The target was the mitochondrial Altered inheritance of mitochondria protein 41 of Saccharomyces cerevisiae.

Target sequence: MLSAIKNKEIALKGKSADEYSLYDMYSKLISQRKDSINEFLANKRDDLVAKEQGEMDIIKKYMDQLPVSSELDIDQNVKKLLDALKTKAGEKKVQIKEIMGEIDWKSLPTEWKTSPTAIKNSIVKQFKEIFK

Starting antibody Fv, numbered sequentially along each chain: VH: EVQLVQSGAEVKKPGESLKISCKGSGYTTTNFDLGWVRQMPGKGLEWMGIILPGEGEIRYSPSFQGQVTISADKSITTAYLQWSSLKASDTAMYYCAREDFDFNSFPWYWGQGTLVTVSS VL: DIVMTQTPLSSPVTLGQPASISCRSSQSVLFVRRINFLSWLQQRPGQPPRLLIYKATTRDSGVPDRFSGSGAGTDFTLKISRVEAEDVGVYYCMQDYDIPYTFGGGTKVEIK

Folding the sequences together gives this model.
Amino acid sequence: MLSAIKNKEIALKGKSADEYSLYDMYSKLISQRKDSINEFLANKRDDLVAKEQGEMDIIKKYMDQLPVSSELDIDQNVKKLLDALKTKAGEKKVQIKEIMGEIDWKSLPTEWKTSPTAIKNSIVKQFKEIFK
Amino acid sequence: EVQLVQSGAEVKKPGESLKISCKGSGYTTTNFDLGWVRQMPGKGLEWMGIILPGEGEIRYSPSFQGQVTISADKSITTAYLQWSSLKASDTAMYYCAREDFDFNSFPWYWGQGTLVTVSS
Amino acid sequence: DIVMTQTPLSSPVTLGQPASISCRSSQSVLFVRRINFLSWLQQRPGQPPRLLIYKATTRDSGVPDRFSGSGAGTDFTLKISRVEAEDVGVYYCMQDYDIPYTFGGGTKVEIK
């Protein structure tokens, strides 16, 4: 675990680093630990669960130091976007696919310092209330 | 690859009930529309109704409201079209169709069709 | 309801020659400024509908490049640059901008 993080940092020092590449790596490592925890729980290996949990906590510390937007920041940006689209749509009954189609998925995630999936999930979460 | 597989052809008498199905597989998203399209013999295509994403709200085209029941079982990703009392005028080919919403990609997928024949 | 009007109703075409199908919607199917919710479908004899074009201009995977879509707002065109025998069938435009979704009346393409 710590060796994998250190090796990734060494590889990135020789190149321009993308904070989203690091975020994706940490997210993947966390997902792998969650899968391992579920398997170890099924096999009653509490010693291995504790090890995986500890490693996951370390990864979360590194992930929290990245300059990426919080869920609250993303939700606030999405709310502003949806409010603006509601105004432009007038009386049209808006469907979520229409919102998805208006987003520049090549540039907006970078501008908002987040992933496309995080934006999509926030839209899905807020759509019904805003466009009721 | 997304696939929609419909239940087999049906031969029925007027007054009988019927429930046909559309089972999907190969999805990469849970955000989609799914609906039923009727094609009467020698005629064009007409939307009957649609299941919207999220809580699965069902919207019928006006001429089909109260004529059929659309439903789904989300755990198996199967949609249904059913009649409580078939009429000869229900003789048609019935298609299911699904549109996925994956960012800017909005493809439509079609089932193979279910021929329903209603005759005395 | 949005009415979709297709012309012509029938398009007999010599093999290897172009075909052009028009679809007009009673209301714009463009949401704000980016996406036209207009699709073109092909139905070969005895077969289910097949998606050709979505978002007015985007060819579906595996659709030959002789098929192209154009237009925006209310006026749309499907072109077949070189009609082949396998292109015989009925072509439909479809809007999925407003519920209920609606189809055009269809255009029969046939070899003369």

All structures and binding outcomes were computed predictions, and none was measured experimentally.

The first mutant changed light-chain arginine 33 to lysine and was predicted to perform slightly better than the starting design. Both residues, in CDR-L1, made a backbone hydrogen bond to target Glu102, but only arginine held its positive charge close to target Lys88. Relief of that repulsion may explain the gain. This mutant became the incumbent, the best design so far and the basis for further substitutions.

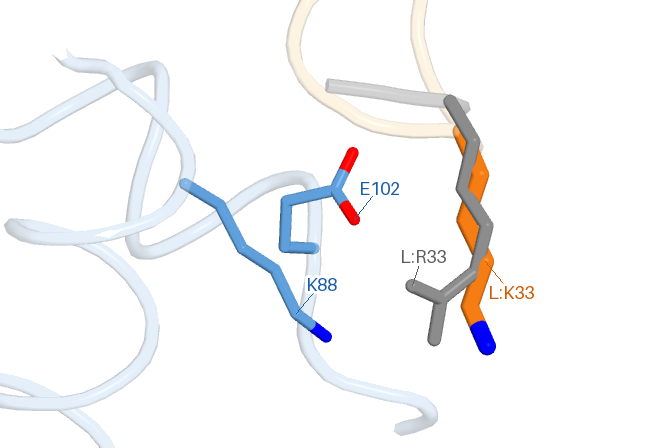
Light-chain arginine 33 to lysine, with the old side chain in gray, the new one in orange, and target Lys88 and Glu102 in blue. Throughout, dashed lines are the polar contacts of just the one model drawn; only those that persist from model to model count as bonds in the text.

Heavy-chain arginine 59 to aspartate with light-chain phenylalanine 37 to glutamine gave about the same predicted binding as the incumbent. In CDR-H2, Asp59 turned a repulsion with target Lys93 into a salt bridge. In CDR-L1, Gln37 added a hydrogen bond to target Glu98 but lost the ring's packing against target Lys97, and heavy-chain Glu55 lost its salt bridge to target Lys128. Gains and losses may have cancelled, and neither substitution was kept.

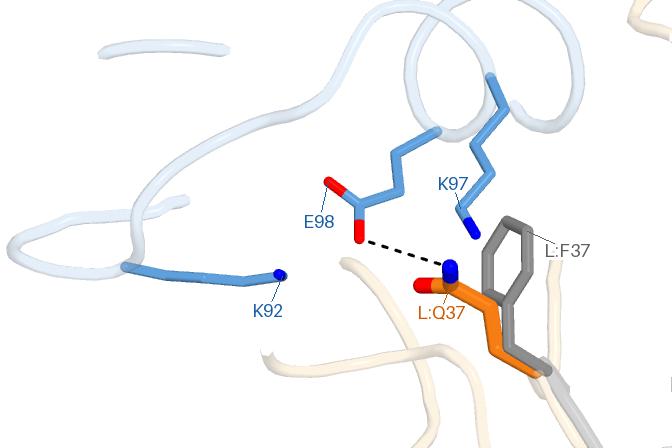
Light-chain phenylalanine 37 to glutamine, beside target Lys92, Lys97 and Glu98.

Light-chain valine 32 to aspartate sharply lowered the modelled affinity and was rejected. Valine had rested against target Lys88 and Glu102. Aspartate formed a salt bridge with the lysine but brought a negative charge next to the glutamate, while neighbouring light-chain Phe31 lost its packing with target Ala89, Lys92 and Val94. The repulsion and the disturbed packing probably outweighed the new ion pair.

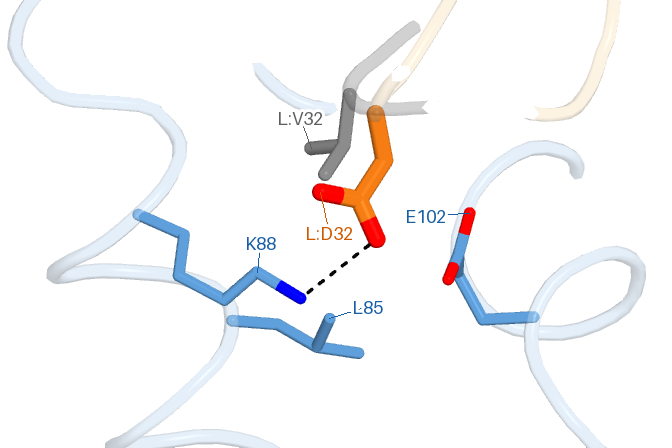
Light-chain valine 32 to aspartate near target Leu85, Lys88 and Glu102, with the old binder laid onto the new pose.

The mutant combining heavy-chain phenylalanine 106 to leucine and light-chain valine 32 to histidine was predicted to be a far weaker binder than the incumbent, which stood. In CDR-H3, Phe106 had covered target Met100 and Gly101, whereas leucine found no lasting contact. Histidine extended to target Leu85, but light-chain Phe31 came away from target Ala89, Lys92 and Ile99. Either substitution could have caused the decline.

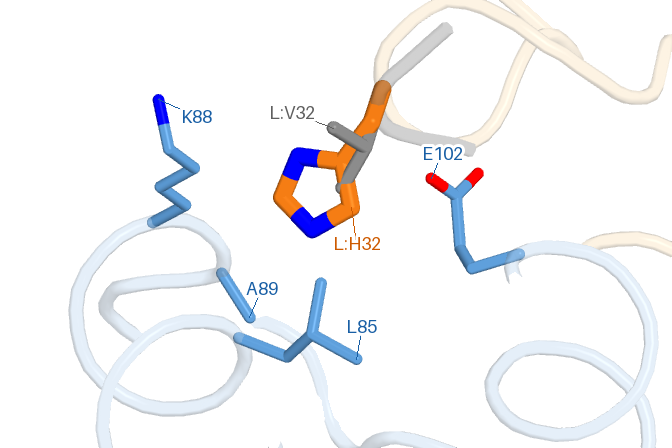
Light-chain valine 32 to histidine, with target Leu85, Lys88, Ala89 and Glu102.

With heavy-chain asparagine 31 to tyrosine and light-chain phenylalanine 37 to lysine, the binder fell far below the incumbent in the predictions and was dropped. Asn31, in CDR-H1, had only grazed target Val124, while Phe37 had packed against target Lys97 and Glu98. The mutant could not be placed reliably on the target, so its contacts offered no way to assign the loss.

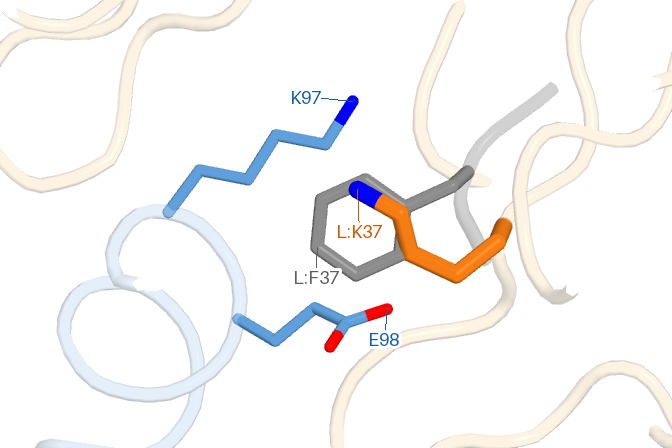
Light-chain phenylalanine 37 to lysine, with target Lys97 and Glu98.

For light-chain valine 32 to tryptophan, predicted binding worsened. Tryptophan kept valine's contacts with target Lys88 and Glu102, reached target Leu85 and added a backbone hydrogen bond to the glutamate. However, light-chain Phe31 lost target Ile99, and light-chain Arg34 lost its hydrogen bond to the backbone of target Gly101. Like aspartate and histidine, tryptophan appeared to unsettle the surrounding loop, and valine was retained.

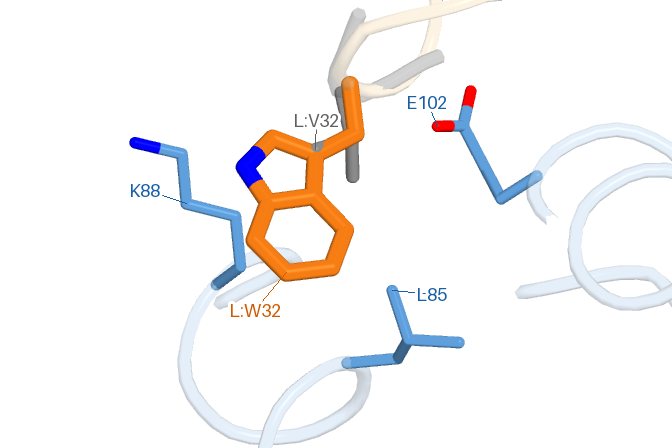
Light-chain valine 32 to tryptophan, beside target Leu85, Lys88 and Glu102.

Heavy-chain glutamate 99 to glutamine with heavy-chain asparagine 104 to aspartate was predicted to perform better than the incumbent. At the base of CDR-H3, a salt bridge to target Lys97 became a hydrogen bond, while residue 104 of the same loop lay against target Trp105 both before and after. These contacts did not explain the gain, and neither substitution could be credited alone. Both were carried forward.

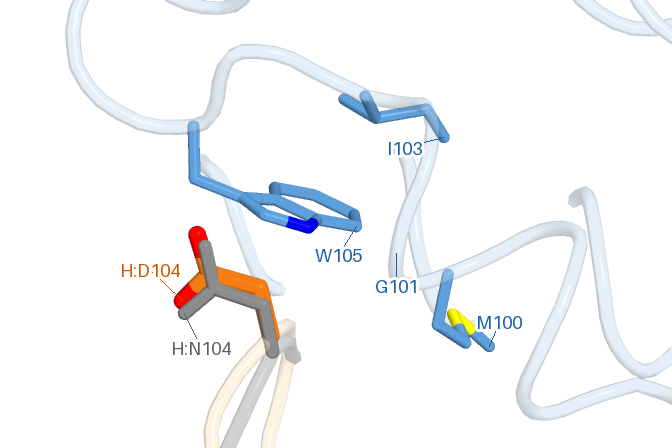
Heavy-chain asparagine 104 to aspartate, with target Met100, Gly101, Ile103 and Trp105.

The mutant with heavy-chain glycine 54 to valine and heavy-chain phenylalanine 103 to glycine was computed to bind slightly more tightly and became the incumbent. Val54 gave CDR-H2 a hydrophobic contact with target Ile96 that glycine had lacked. Removing the CDR-H3 ring gave up packing against target Trp105, Pro116, Thr117 and Lys120. Heavy-chain Glu55 traded its salt bridge with target Lys128 for a hydrogen bond to the target Ile96 backbone and packing against target Phe127. Heavy-chain Glu57 gained a salt bridge to target Lys93, while heavy-chain Asp33 lost one to target Lys97. A closer fit of CDR-H2 may have offset the losses.

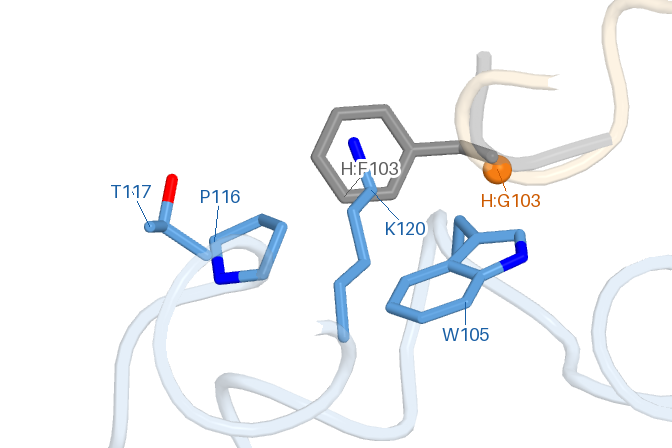
Heavy-chain phenylalanine 103 to glycine, with target Trp105, Pro116, Thr117 and Lys120.

Heavy-chain arginine 59 to aspartate with heavy-chain aspartate 104 to phenylalanine left the modelled affinity essentially unaltered. Asp59 again replaced repulsion from target Lys93 with a salt bridge, and Phe104 kept the contact with target Trp105 while reaching target Lys106. The contacts looked favourable and did not explain the lack of benefit. The incumbent remained.

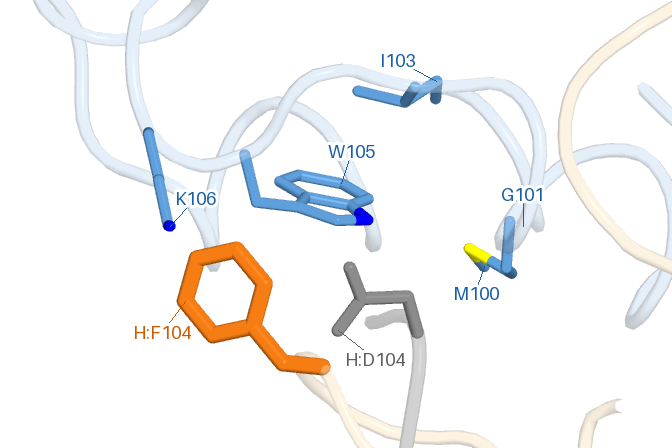
Heavy-chain aspartate 104 to phenylalanine, near target Met100, Gly101, Ile103, Trp105 and Lys106.

Heavy-chain glutamate 55 to phenylalanine with heavy-chain glutamate 57 to glutamine produced a weaker predicted binder than the incumbent and was rejected. Phe55 still met target Phe127 but could not hydrogen-bond to the backbone of target Ile96, and Gln57 lost the salt bridge to target Lys93. Light-chain Asp98 also parted from target Lys92. One or both glutamates therefore seemed useful on this lysine-rich surface.

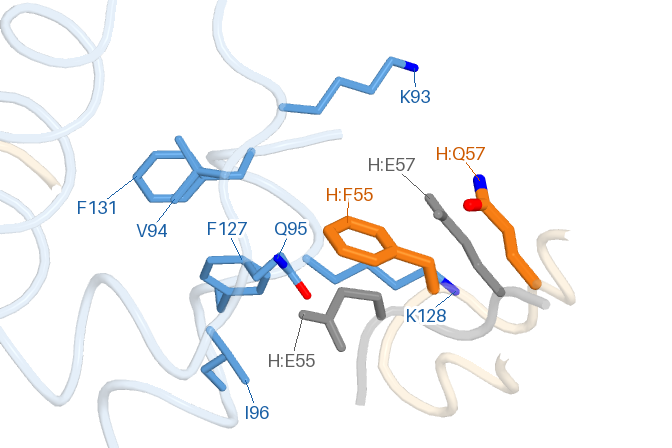
Heavy-chain glutamate 55 to phenylalanine and glutamate 57 to glutamine, with target residues including Lys93, Ile96, Phe127 and Lys128.

With heavy-chain phenylalanine 101 to methionine and light-chain phenylalanine 37 to lysine, the binder was predicted to underperform the incumbent by a wide margin and was discarded. Both rings had packed against target Lys97, with Phe101 also meeting target Ile96 and Phe37 meeting target Glu98. No dependable bound arrangement emerged. This repeated result cast suspicion on light-chain Lys37, although another substitution accompanied it each time.

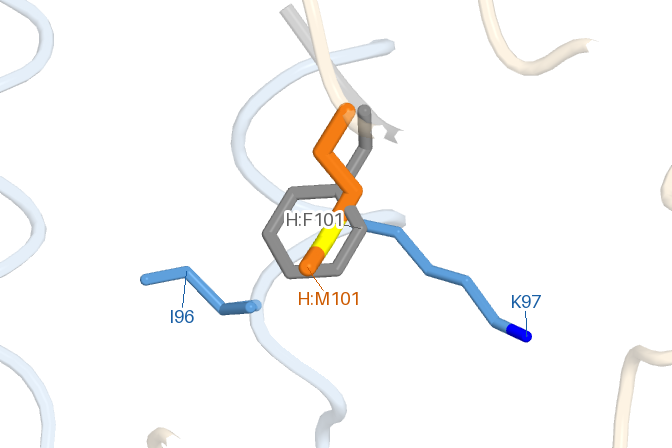
Heavy-chain phenylalanine 101 to methionine near target Ile96 and Lys97, with the old binder laid onto the new pose.

For light-chain phenylalanine 37 to arginine, predicted binding held. Arginine preserved the packing against target Lys97 and Glu98 despite bringing a like charge near that lysine, which regained its salt bridge with heavy-chain Asp33. Positive charge alone was thus unlikely to explain the lysine mutants, and the flat guanidinium group may be a better substitute for a ring. The incumbent kept phenylalanine.

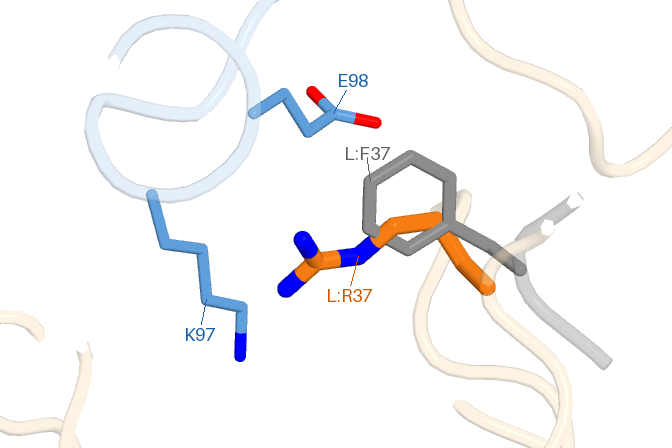
Light-chain phenylalanine 37 to arginine, beside target Lys97 and Glu98.

Heavy-chain glutamine 99 to tyrosine was predicted to perform on par with the incumbent and was not adopted. The hydrogen bond to target Lys97 gave way to packing against the same residue. Elsewhere, heavy-chain Val54 reached target Val124, while heavy-chain Asp102 lost a salt bridge to target Lys120. The exchange appeared roughly even.

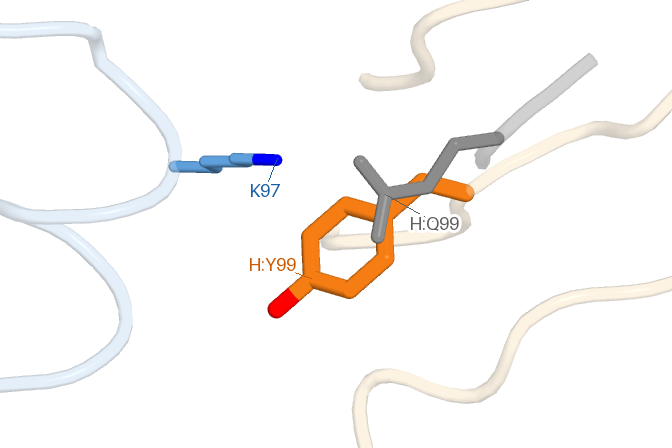
Heavy-chain glutamine 99 to tyrosine, with target Lys97.

Heavy-chain asparagine 31 to leucine gave slightly tighter computed binding and was carried forward. Asparagine had only brushed target Val124, and leucine made similarly faint contact with target Met100, Lys120 and Val124. Heavy-chain Asp102 gained packing against target Lys120. A nonpolar side chain may suit this partly hydrophobic edge, although such marginal contacts were thin evidence.

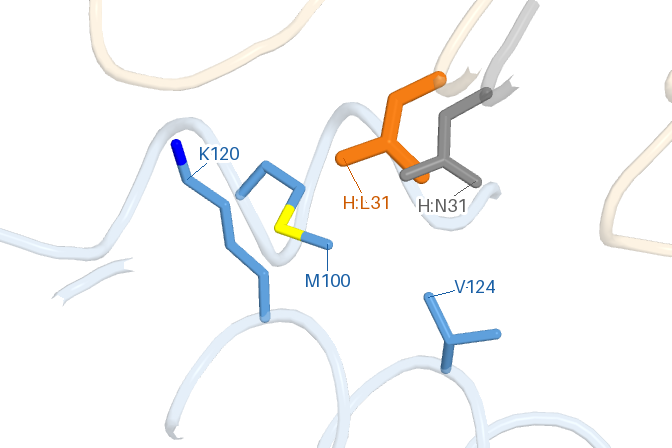
Heavy-chain asparagine 31 to leucine, near target Met100, Lys120 and Val124.

Heavy-chain glycine 103 to phenylalanine with light-chain phenylalanine 37 to tryptophan did not appreciably alter the modelled affinity, and neither was kept. The restored CDR-H3 ring again lay against target Trp105, Pro116, Thr117 and Lys120, and Trp37 maintained the packing with target Lys97 and Glu98. Light-chain Phe31 lost target Ile99, however, and light-chain Tyr97 lost a backbone hydrogen bond to target Gln95, which may have offset the added surface.

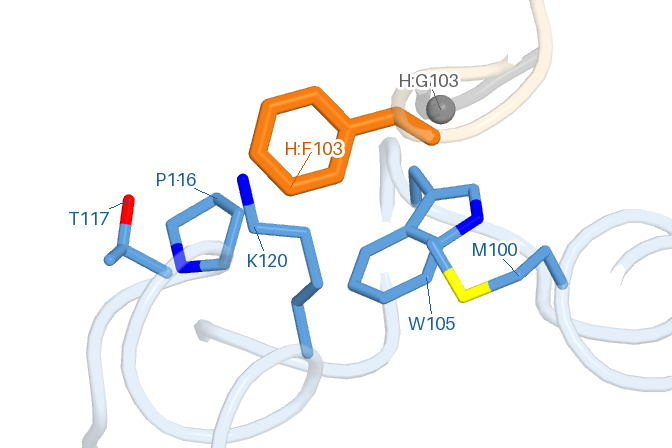
Heavy-chain glycine 103 to phenylalanine, with target Met100, Trp105, Pro116, Thr117 and Lys120.

The mutant with heavy-chain leucine 52 to phenylalanine and light-chain arginine 34 to tyrosine was predicted to be about as good a binder as the incumbent, which stood. Either residue at heavy-chain 52 only skimmed target Gln95. Tyr34 kept the backbone hydrogen bond and packing with target Glu102 but lost arginine's contacts with target Gly101 and Asp104, suggesting that those were dispensable.

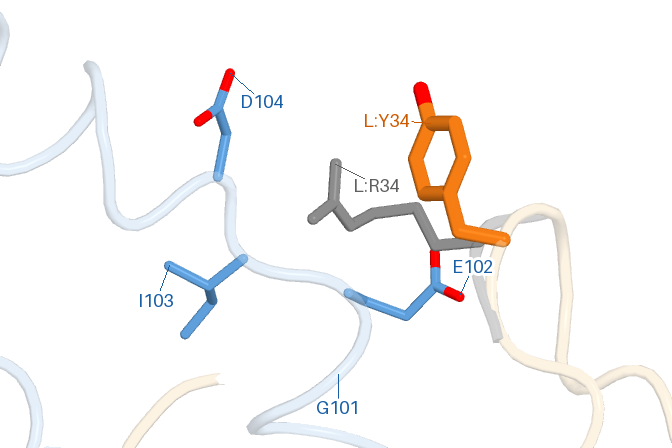
Light-chain arginine 34 to tyrosine, beside target Gly101, Glu102, Ile103 and Asp104.

With heavy-chain aspartate 33 to asparagine, the binder performed like the incumbent in the predictions and did not replace it. Although Asp33 had formed a salt bridge in the starting design, in the incumbent it made only glancing contact with target Gln95 and Lys97. Asparagine did the same, so the charge probably contributed little in this setting.

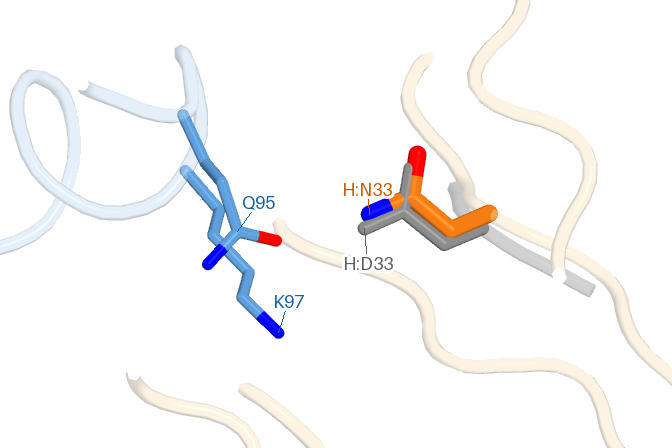
Heavy-chain aspartate 33 to asparagine, with target Gln95 and Lys97.

For light-chain lysine 33 to asparagine, predicted binding was about unchanged, and lysine stayed. The backbone hydrogen bond to target Glu102 persisted, as expected of a main-chain interaction. Neither residue showed the original arginine's repulsion from target Lys88, which may be why they fared alike.

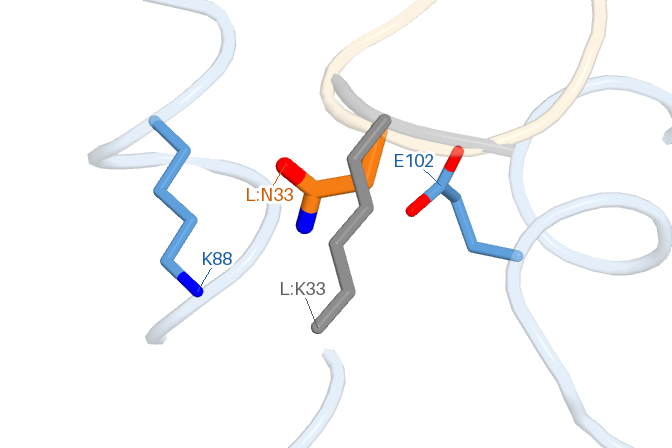
Light-chain lysine 33 to asparagine, near target Lys88 and Glu102.

Heavy-chain aspartate 104 to histidine with light-chain arginine 34 to histidine was predicted to perform on par with the incumbent and was not kept. His104 lay against target Trp105 as aspartate had. His34 lost the contacts with target Gly101 and Asp104 but retained those with target Glu102 and added a hydrogen bond to it. Both positions seemed tolerant as long as these main partners stayed engaged.

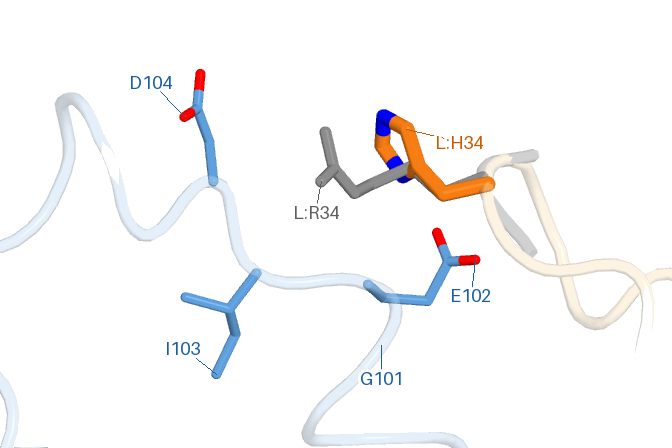
Light-chain arginine 34 to histidine, with target Gly101, Glu102, Ile103 and Asp104.

The best design overall was the incumbent established by heavy-chain asparagine 31 to leucine. It also carried light-chain Lys33 and heavy-chain Val54, Gln99, Gly103 and Asp104. Its interface was modelled with confidence, and its predicted binding was far better than that of the starting design.

Final design: VH: EVQLVQSGAEVKKPGESLKISCKGSGYTTTLFDLGWVRQMPGKGLEWMGIILPVEGEIRYSPSFQGQVTISADKSITTAYLQWSSLKASDTAMYYCARQDFDGDSFPWYWGQGTLVTVSS VL: DIVMTQTPLSSPVTLGQPASISCRSSQSVLFVKRINFLSWLQQRPGQPPRLLIYKATTRDSGVPDRFSGSGAGTDFTLKISRVEAEDVGVYYCMQDYDIPYTFGGGTKVEIK

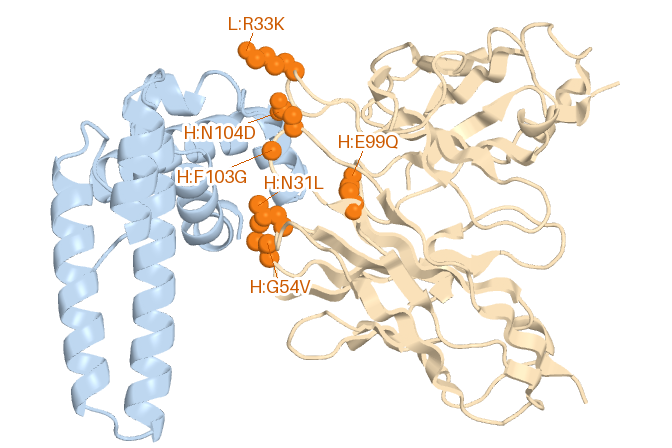
The whole final complex, with the target in pale blue, the binder in pale orange and the side chains that differ from the start as orange spheres.

Overall, the predictions favoured a binder that surrounded the target stretch from Lys92 to Glu102 with aromatic packing and polar partners. Heavy-chain Phe101 and Phe106 and light-chain Phe37 enclosed target Lys97, which was also held by light-chain Asp96 and Tyr101 and heavy-chain Gln99. An uncharged residue served well at heavy-chain 99. In CDR-L1, the preferred arrangement was a broadly packed Phe31 beside a compact, nonpolar Val32, with the backbone of residues 33 and 34 bonded to target Glu102.

Around this centre, the predictions favoured acidic residues at heavy-chain 55 and 57, which were tested only together, and slightly favoured leucine at heavy-chain 31, valine at heavy-chain 54 paired with glycine at 103, and lysine or asparagine over arginine at light-chain 33. Heavy-chain 59 and 104 and light-chain 34 accepted varied side chains. The predictions argued against acidic or bulky residues at light-chain 32 and, on the evidence of double mutants only, against lysine at light-chain 37 and loss of the rings at heavy-chain 101 and 106. An added salt bridge or a larger side chain brought no predicted benefit when the packing of light-chain Phe31 suffered alongside it.